Substitutions in a nanobody directed at a Chloroflexota peptidase A2 domain-containing protein

Target, a peptidase A2 domain-containing protein from Chloroflexota (possibly a single domain of it): MSVTFAYDATYPGPALPVLEFIIAATDAEQAQTVVGLVDSGADGTLIPAAILHAIGARKIDEAWARTVSGERYPVSIFVVTLTIGDYTLPDVELLANDRTDEIIVGRDVLNQLIVTLNGPAALLEVSA

Starting binder, a nanobody (VHH) of 112 residues: EVQLVESGGGLVQAGGSLRLSCVASGITISNDILAWYRQPPGNERDWVATILYERISYADSVKGRFTVSRDNAKNTLYLQMNSLEPEDTATYYCWDAKANIWGQGTLVTVSS

Folding the sequences together gives this model.
């Protein structure tokens, strides 16, 4: 089975490949549907801390990240469940983004899926 | 057609208070994750607080001084800022996570 998402054409540059997913804490009582940029250049998935705090996601660790200027800063690692169409990824460990609203779906998630970028149709398909 | 509009910013002396408003139109915000962010001059945007239903969380730097509330009848998010310090000087933005939209921001200047 597959699910299809339209690119984000509201971006002022070339339309962005995005996917919609549900993010939830372990108990799933407080979940949110969000839209994230599909970024195969990103090692890990980034979720704004505002979202992670709001759904009550459990913090499990800390790590170091770098700004574009090279300064290091601590980031928190949270555990969540992600649902993309009918595909559920339990126990995803992802980085909190305290700085911006960016929702980035990186290779930690993408490598668990078959993702097709159909540029001429401006559609992204998830199968697997 | 979907907008968030912040207001209530201004100049205030240290130790003072301000209440910011964020009025939503084109969407109903009662069930969304909403957040306040701030961007100090020349710096990156920082998370301040978030609300989802009854769950409210604050950045450590503002705990005990800032309070988030929501009026669903007015489709409005509030930020009550007390005991303001010069370090609180920033443009304050509201954000709706589901729609992934920002307001235009409202400037708060805290003088010493």
């Amino acid at each position: 089975m597959s699910v299809t998402f339209a690119y984000d054409a509201t971006y002022p540059g070339p339309a962005l490949p995005v996917l919609e997913f549900i993010i939830a804490a372990t108990d799933a009582e407080q979940a949110q549907t969000v839209v994230g940029l599909v970024d195969s250049g990103a090692d890990g998935t980034l979720i704004p801390a505002a979202i992670l705090h709001a759904i009550g996601a459990r913090k499990i660790d800390e790590a170091w990240a770098r700004t574009v200027s090279g300064e290091r800063y601590p980031v928190s690692i949270f555990v969540v469940t992600l649902t993309i169409g009918d595909y559920t990824l339990p126990d995803v460990e992802l980085l909190a983004n305290d700085r911006t609203d960016e929702i980035i779906v990186g290779r930690d998630v993408l490598n668990q899926l078959i993702v097709t970028l159909n540029g001429p149709a401006a559609l992204l398909e998830v199968s697997a | 057609e979907v907008q968030l509009v912040e207001s209530g910013g201004g100049l205030v002396q240290a130790g003072g208070s301000l209440r910011l408003s964020c009025v939503a139109s084109g969407i109903t915000i009662s069930n969304d994750i909403l957040a306040w962010y701030r961007q100090p001059p020349g710096n990156e945007r920082d998370w301040v607080a978030t609300i989802l239903y009854e769950r409210i969380s604050y950045a450590d730097s503002v705990k005990g001084r800032f309070t988030v509330s929501r009026d669903n009848a007015k489709n409005t998010l509030y930020l009550q800022m007390n005991s303001l310090e010069p370090e609180d000087t920033a443009t304050y933005y509201c954000w709706d996570a589901k729609a992934n939209i920002w307001g235009q921001g409202t400037l708060v200047t805290v003088s010493s």

The site comprised a target helix carrying A50, I51, H53, A54 and I55, neighboring strand residues including Q32, P48 and I103, and the loop residues Q30 and D98 to D101. Residues are numbered sequentially along each chain, not by an antibody scheme. All structures and binding effects were model predictions, and experiments might show otherwise.

In the starting design, binder I33 (CDR1), T50, L52, R55 and S57 (CDR2), and W95 and A97 (CDR3) lay against the helix, as did framework residues Y37 and W47. Binder E44 formed a salt bridge with target R99, and binder W102 hydrogen-bonded to target D101. Each step was made on the running best and compared with it.

Step 1. After N100->H in CDR3, the binder was predicted to hold the target more tightly than the starting design did. The asparagine had only grazed target D101. The histidine rested against that residue and hydrogen-bonded to both its backbone and its side chain. The larger polar ring probably bridged a gap that the amide could not, and H100 was carried forward.

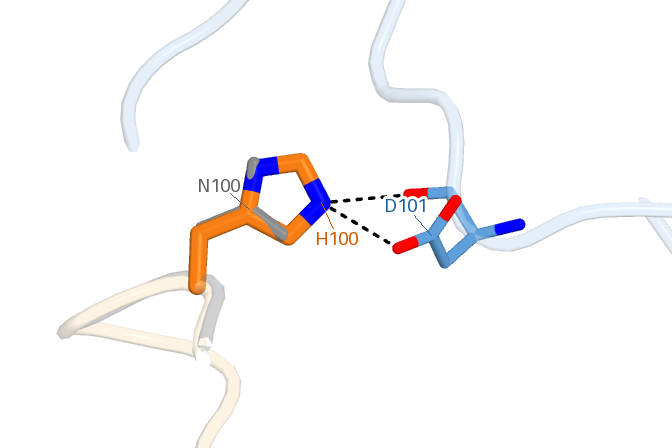
N100->H beside target D101, with the old side chain in gray, the new one in orange and the target in blue. In every panel, a dashed line is a polar contact in that particular model; some don't hold up in repeat predictions, and the text doesn't count them.

Step 2. With D32->R in CDR1 and L52->I in CDR2, the predicted affinity fell sharply. Binder D32 had been in marginal contact with target Q32, while L52 had lain against target Q30, A54 and I55. The variant could not be placed reliably on the target, so its contacts were unknown. Either the charge reversal or the altered branching beside the helix could have been responsible, and neither was kept.

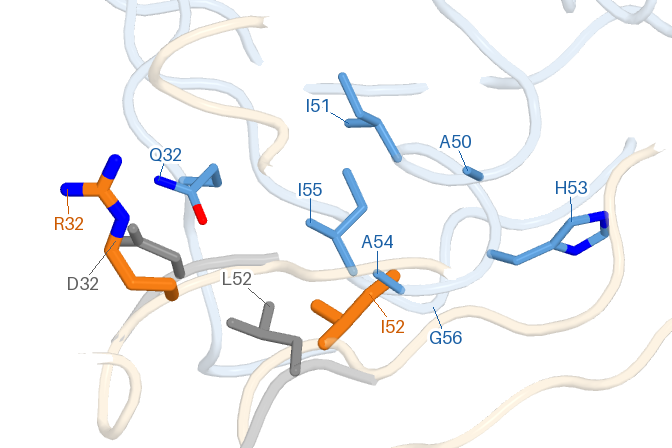
L52->I and D32->R, laid onto the earlier pose, with target Q32 and helix residues including A54 and I55.

Step 3. The predicted effect of I33->V, Y53->N and R55->N on affinity was beneficial. Binder V33 preserved the backbone hydrogen bond to target Q32 and the packing against target Q32, I51 and A54. Binder N53, like the tyrosine, only brushed target Q30. Binder N55 kept the hydrogen bond to the backbone of target A54 but gave up the arginine's packing on target A54 to G56, and binder A97 gained contact with target Q32. Smaller side chains may have let the loops settle more easily, although no single substitution could be credited. All three entered the running best.

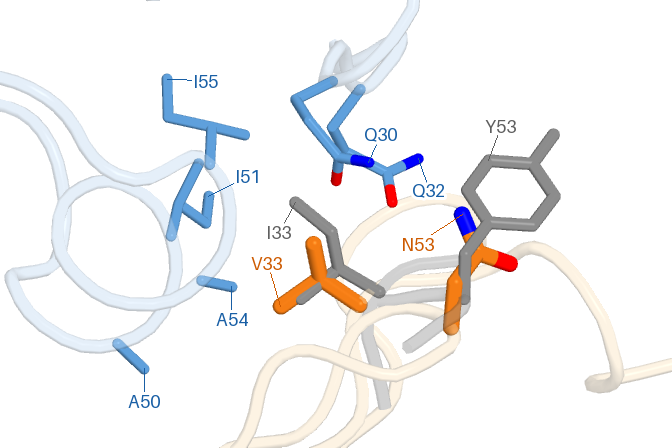
I33->V and Y53->N with target Q30, Q32, A50, I51, A54 and I55.

Step 4. After V33->W and N55->I, the modelled binder held on far more loosely than the running best did. The valine had fitted against target Q32, I51 and A54, and the asparagine had bonded to the backbone of target A54. No dependable pose emerged for the variant. Tryptophan may have been too large for the valine's space, and an isoleucine side chain cannot form a hydrogen bond. The pair was discarded.

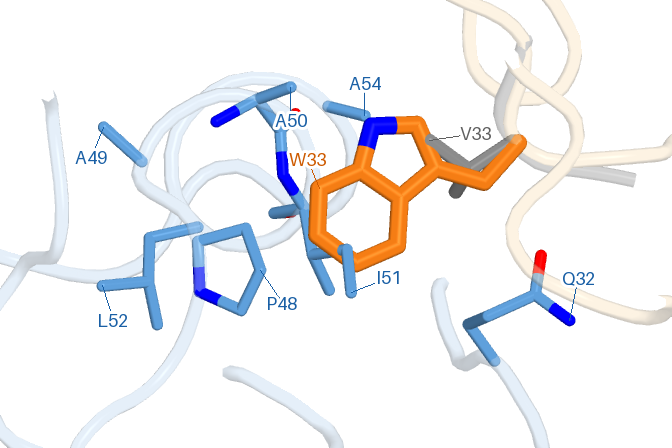
V33->W, laid onto the earlier pose, among target Q32, P48 to L52, and A54.

Step 5. With V33->Y and N55->V, the computed affinity dropped steeply. The binding arrangement was again uncertain, leaving no new contacts to compare with the old. As in step 4, an aromatic ring replaced the compact group beside target I51 and A54, and a nonpolar side chain replaced the hydrogen-bonding amide. Crowding, loss of that bond or both were plausible causes. The running best was unchanged.

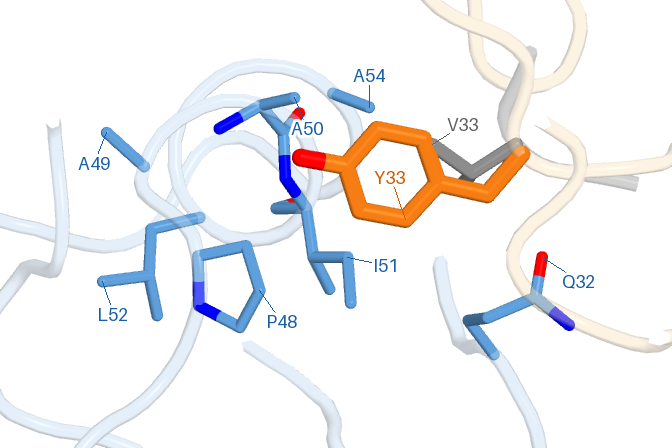
V33->Y, superimposed on the earlier pose, with target residues including Q32, I51 and A54.

Step 6. The expected effect of L52->Y, N55->G and A97->S on affinity was strongly detrimental. Binder Y52 gained a hydrogen bond to target Q32 and still touched target A54, but lost the leucine's contact with target I55. Binder G55 and S97 made no stable contacts, forfeiting the bond to target A54 and the packing on target Q32 and I51. Elsewhere, binder V33 and T50 lost their hydrogen bonds, V33 exchanged target I51 for A50, and binder Y37 gained contacts with target D98 and the A50 backbone. This suggested that the binder had shifted into a poorer fit, and the variant was dropped.

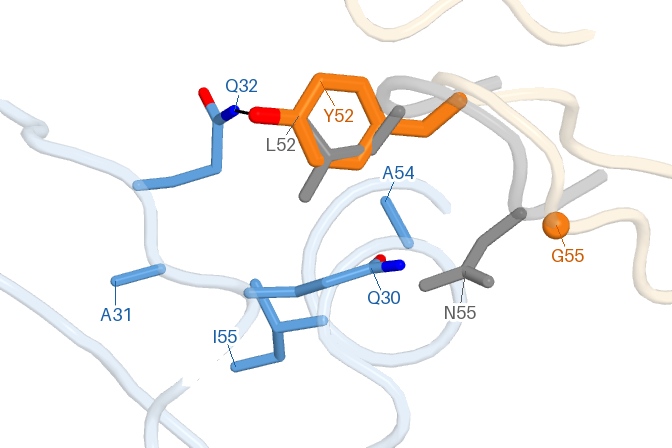
L52->Y and N55->G near target Q30, A31, Q32, A54 and I55.

Step 7. After T50->W, A97->Y and K98->Q, the binder was predicted to grip much more loosely than the running best. Binder T50 had hydrogen-bonded to the backbone of target A50 and nestled against target A50, H53 and A54. Binder A97 had contacted target Q32 and I51, whereas K98 had only skimmed target Q32 and T33. The variant had no trustworthy placement. Two large rings at closely packed positions may have held the surfaces apart, and none of the substitutions was retained.

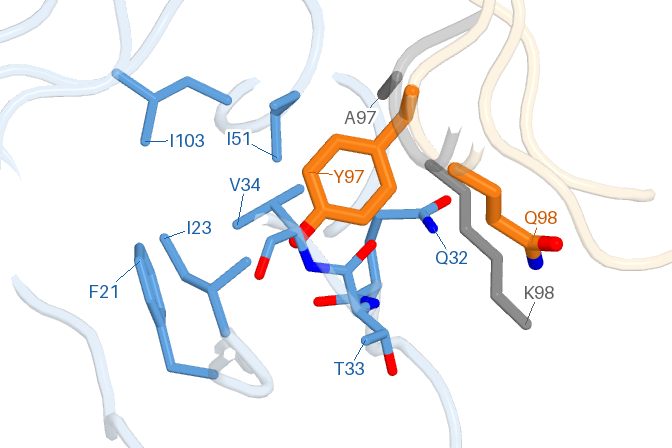
A97->Y and K98->Q, laid onto the earlier pose, with target residues including Q32, T33, V34, I51 and I103.

Step 8. With V33->Y and T50->W, the predicted affinity fell far below that of the running best, which was kept. Both original residues had touched target A54, with binder V33 also meeting target I51 and binder T50 bonding to the helix backbone. The new contacts could not be assigned with confidence. The result was consistent with limited room against the helix, but did not separate the two substitutions.

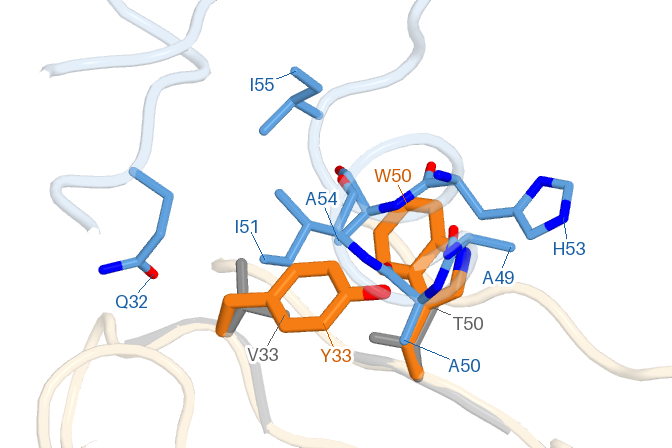
V33->Y and T50->W, superimposed on the earlier pose, with target Q32 and helix residues including A50, I51, H53 and A54.

Step 9. The computed effect of I56->T and S57->G in CDR2 on affinity was beneficial. Binder position 56 made no lasting target contact before or after, and the glycine gave up the serine's contact with target H53. The gains appeared in CDR3, where W95 packed against target A50 and H100 against target I103. The local contacts did not explain the improvement, although a change in CDR2 shape might have let the binder seat differently. Both substitutions were carried forward.

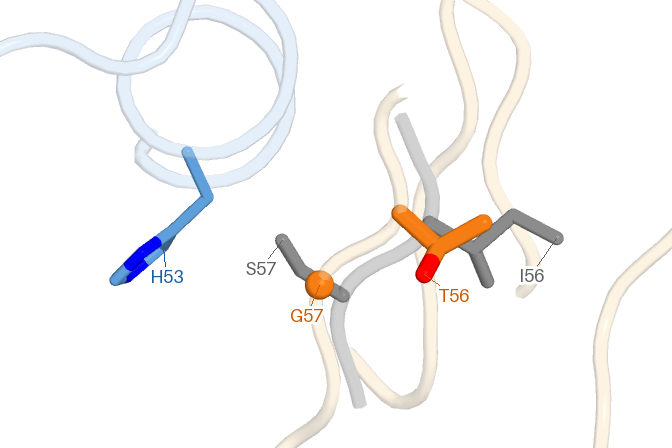
S57->G and I56->T with target H53.

Step 10. After N55->L alone, the binder was expected to hold the target far more loosely than the running best did. The asparagine's hydrogen bond to the backbone of target A54 disappeared, and the leucine lay against target Q30 instead. Because the two side chains are similar in size, this single substitution pointed to the polar amide as the useful feature near the end of the helix. N55 was retained.

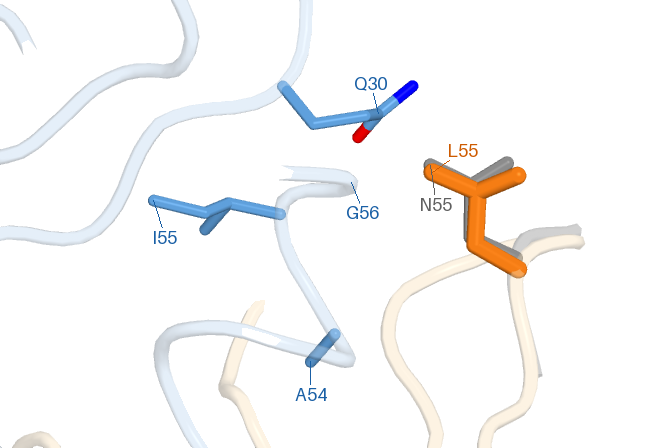
N55->L near target Q30, A54, I55 and G56.

Step 11. With V33->T and A35->G in CDR1, the modelled affinity declined greatly. Binder T33 kept the backbone hydrogen bond to target Q32, added a second bond to it in place of packing, and still contacted target I51 and A54. Binder G35 lost the alanine's faint contact with target A50. These modest changes did not readily explain so large a loss. A hydroxyl beside nonpolar residues may have been costly, or glycine may have loosened the binder's own structure. Neither was adopted.

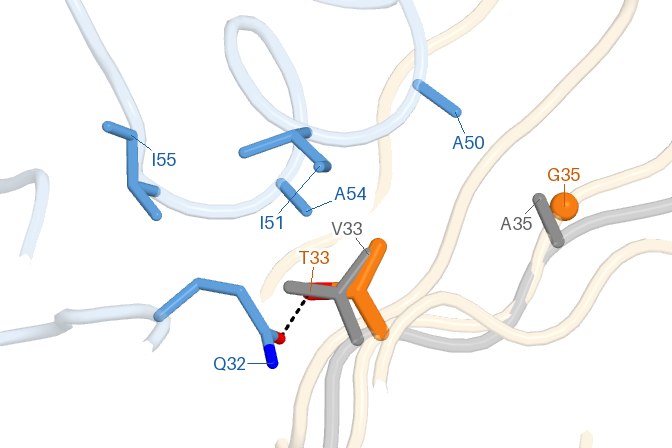
V33->T and A35->G with target Q32, A50, I51, A54 and I55.

Step 12. The predicted effect of T50->V, A97->I and K98->Y on affinity was severely detrimental. Binder V50 preserved the packing on target A50, H53 and A54 but, lacking a hydroxyl, lost the bond to the helix backbone. Binder I97 reached target Q32 as well as I51, and Y98 remained peripheral. Binder V33 lost its bond to target Q32 and its contact with target I51, while binder Y37 left target A50. New contacts, including a salt bridge from binder D46 to target R99 and a backbone bond from binder W47 to target D98, apparently did not compensate. The variant was set aside.

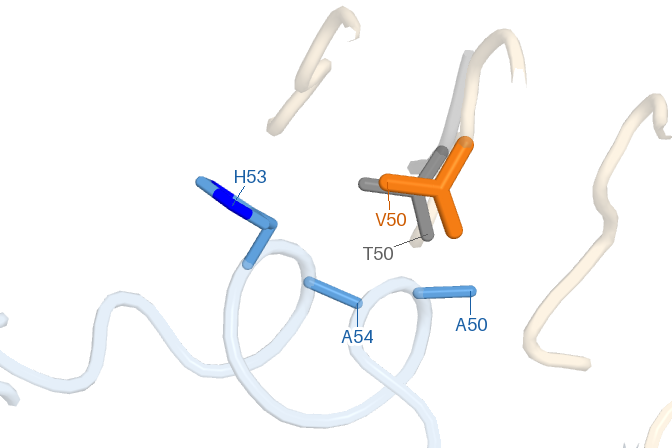
T50->V against target A50, H53 and A54.

Step 13. After V33->L and N55->Q, the computed hold on the target was much looser than that of the running best. No reliable complex was obtained, so the fate of the valine's packing on target Q32, I51 and A54 and of the asparagine's hydrogen bond was unknown. Each substitution preserved chemical character while adding one carbon, which suggested that length or shape mattered at one or both positions. Both were rejected.

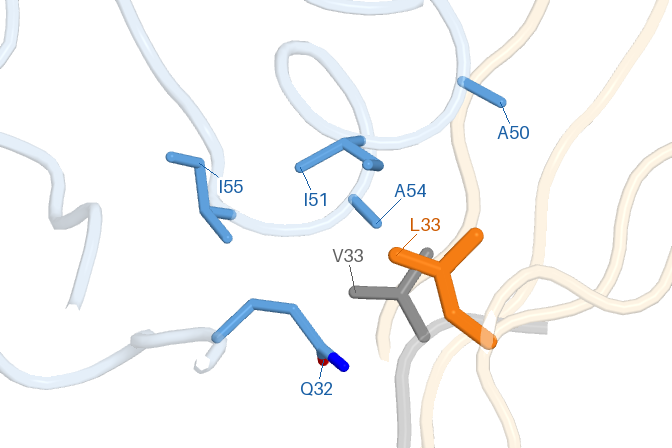
V33->L with target Q32, A50, I51, A54 and I55.

Step 14. With T50->D and H100->L, the expected affinity fell by a large margin. Binder D50 still touched target A50 and A54 but lost target H53 and the bond to the helix backbone. Binder L100 lost both hydrogen bonds to target D101 and only grazed target V35 and I103. Neither a charged carboxylate nor a leucine side chain can donate a hydrogen bond, so both substitutions may have contributed. The running best stood.

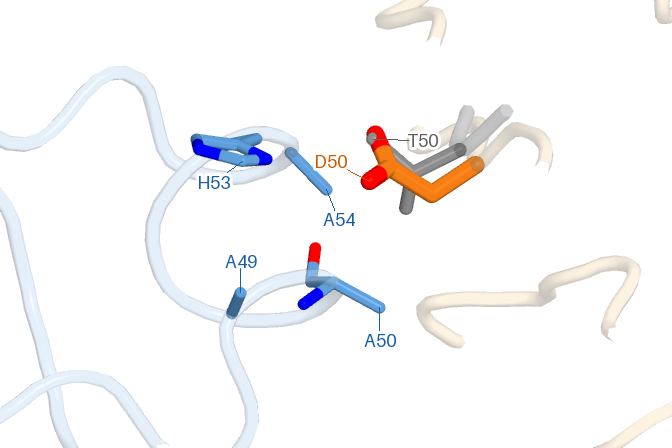
T50->D beside target A49, A50, H53 and A54.

Step 15. The modelled effect of T50->R, W95->Q and A97->G on affinity was highly detrimental. Binder W95 had covered target P48, A50, I51 and D101, binder A97 had touched target I51, and binder T50 had bonded to the helix. The variant's position on the target was unresolved. The substitutions removed nonpolar surface from CDR3 and put a long, charged side chain in a close-fitting spot, either of which could have disrupted the interface. None was carried forward.

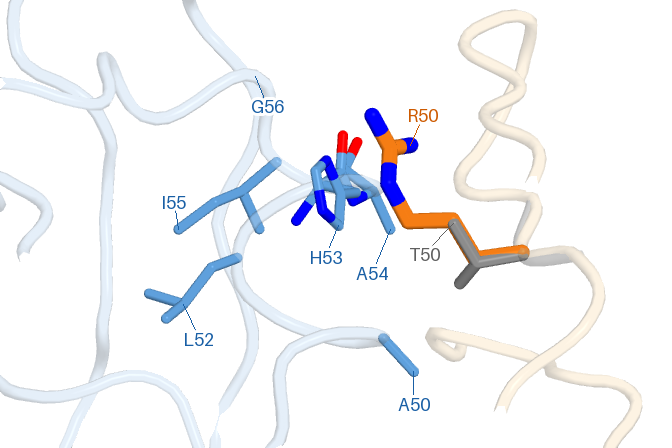
T50->R, laid onto the earlier pose, with target A50 and L52 to G56.

Step 16. After S30->K in CDR1, the binder was predicted to hold on about as tightly as the running best did. Neither serine nor lysine made a persistent target contact, so the added charge presumably had no partner to attract or repel. The running best kept S30.

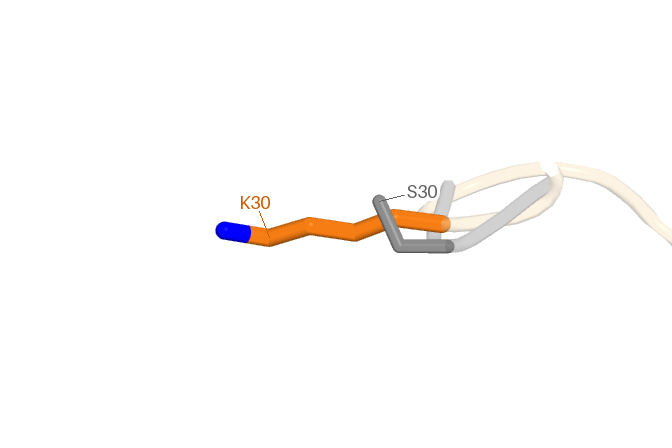
S30->K, with no target residue close enough to be drawn.

Step 17. With T50->I, I51->V and N53->Q in CDR2, the predicted affinity dropped sharply. In the running best, binder T50 bonded to the backbone of target A50, binder I51 scarcely reached target A54, and binder N53 now hydrogen-bonded to target Q30. The variant could not be positioned with confidence. Loss of the threonine hydroxyl was a plausible cause, but the other substitutions could not be excluded, and all three were discarded.

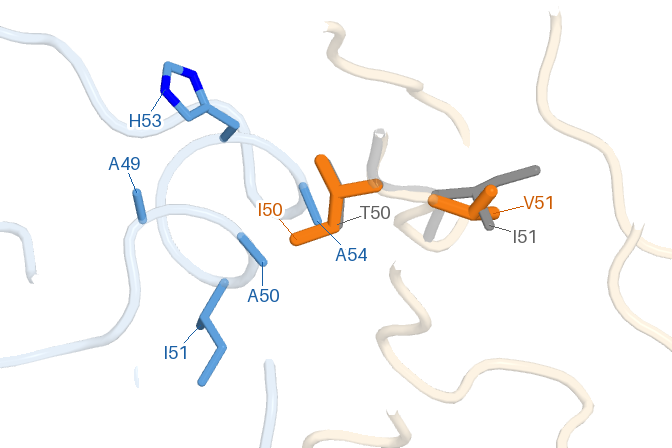
T50->I and I51->V, superimposed on the earlier pose, with target A49, A50, I51, H53 and A54.

The best design overall was the one reached at step 9: EVQLVESGGGLVQAGGSLRLSCVASGITISNDVLAWYRQPPGNERDWVATILNENTGYADSVKGRFTVSRDNAKNTLYLQMNSLEPEDTATYYCWDAKAHIWGQGTLVTVSS

It carried I33->V, Y53->N, R55->N, I56->T, S57->G and N100->H. Its interface was modelled with confidence, and it was predicted to bind far better than the starting design.

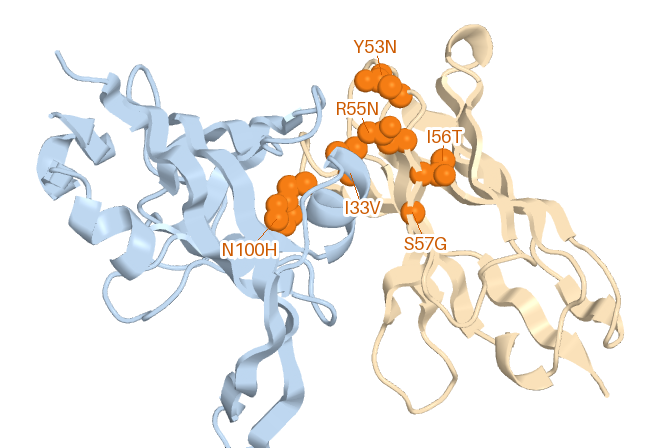
The whole final complex, with the target in pale blue, the binder in pale orange and the side chains that differ from the start as orange spheres.

Overall, the predictions favored compact side chains against the target helix, supported by well-placed hydrogen bonds. On the binder, this meant a small nonpolar valine at 33 and alanine at 97 against target I51, leucine at 52 over target A54 and I55, and threonine at 50 to combine packing with a bond to the helix backbone. Single substitutions gave the clearest evidence, supporting asparagine at 55 for the backbone of target A54 and histidine at 100 for target D101. Binder N53 added a bond to target Q30. The binder's aromatic Y37, W47, W95 and W102 and its E44 salt bridge completed the interface, although none was varied alone.

The predictions disfavored leucine at binder position 55, as well as combinations that placed aromatic residues, leucine or threonine at 33, replaced T50, or changed L52 or A97. Those combined results implicated groups of substitutions rather than individual ones. New contacts elsewhere did not rescue predicted affinity in any variant that lost a hydrogen bond to the helix backbone.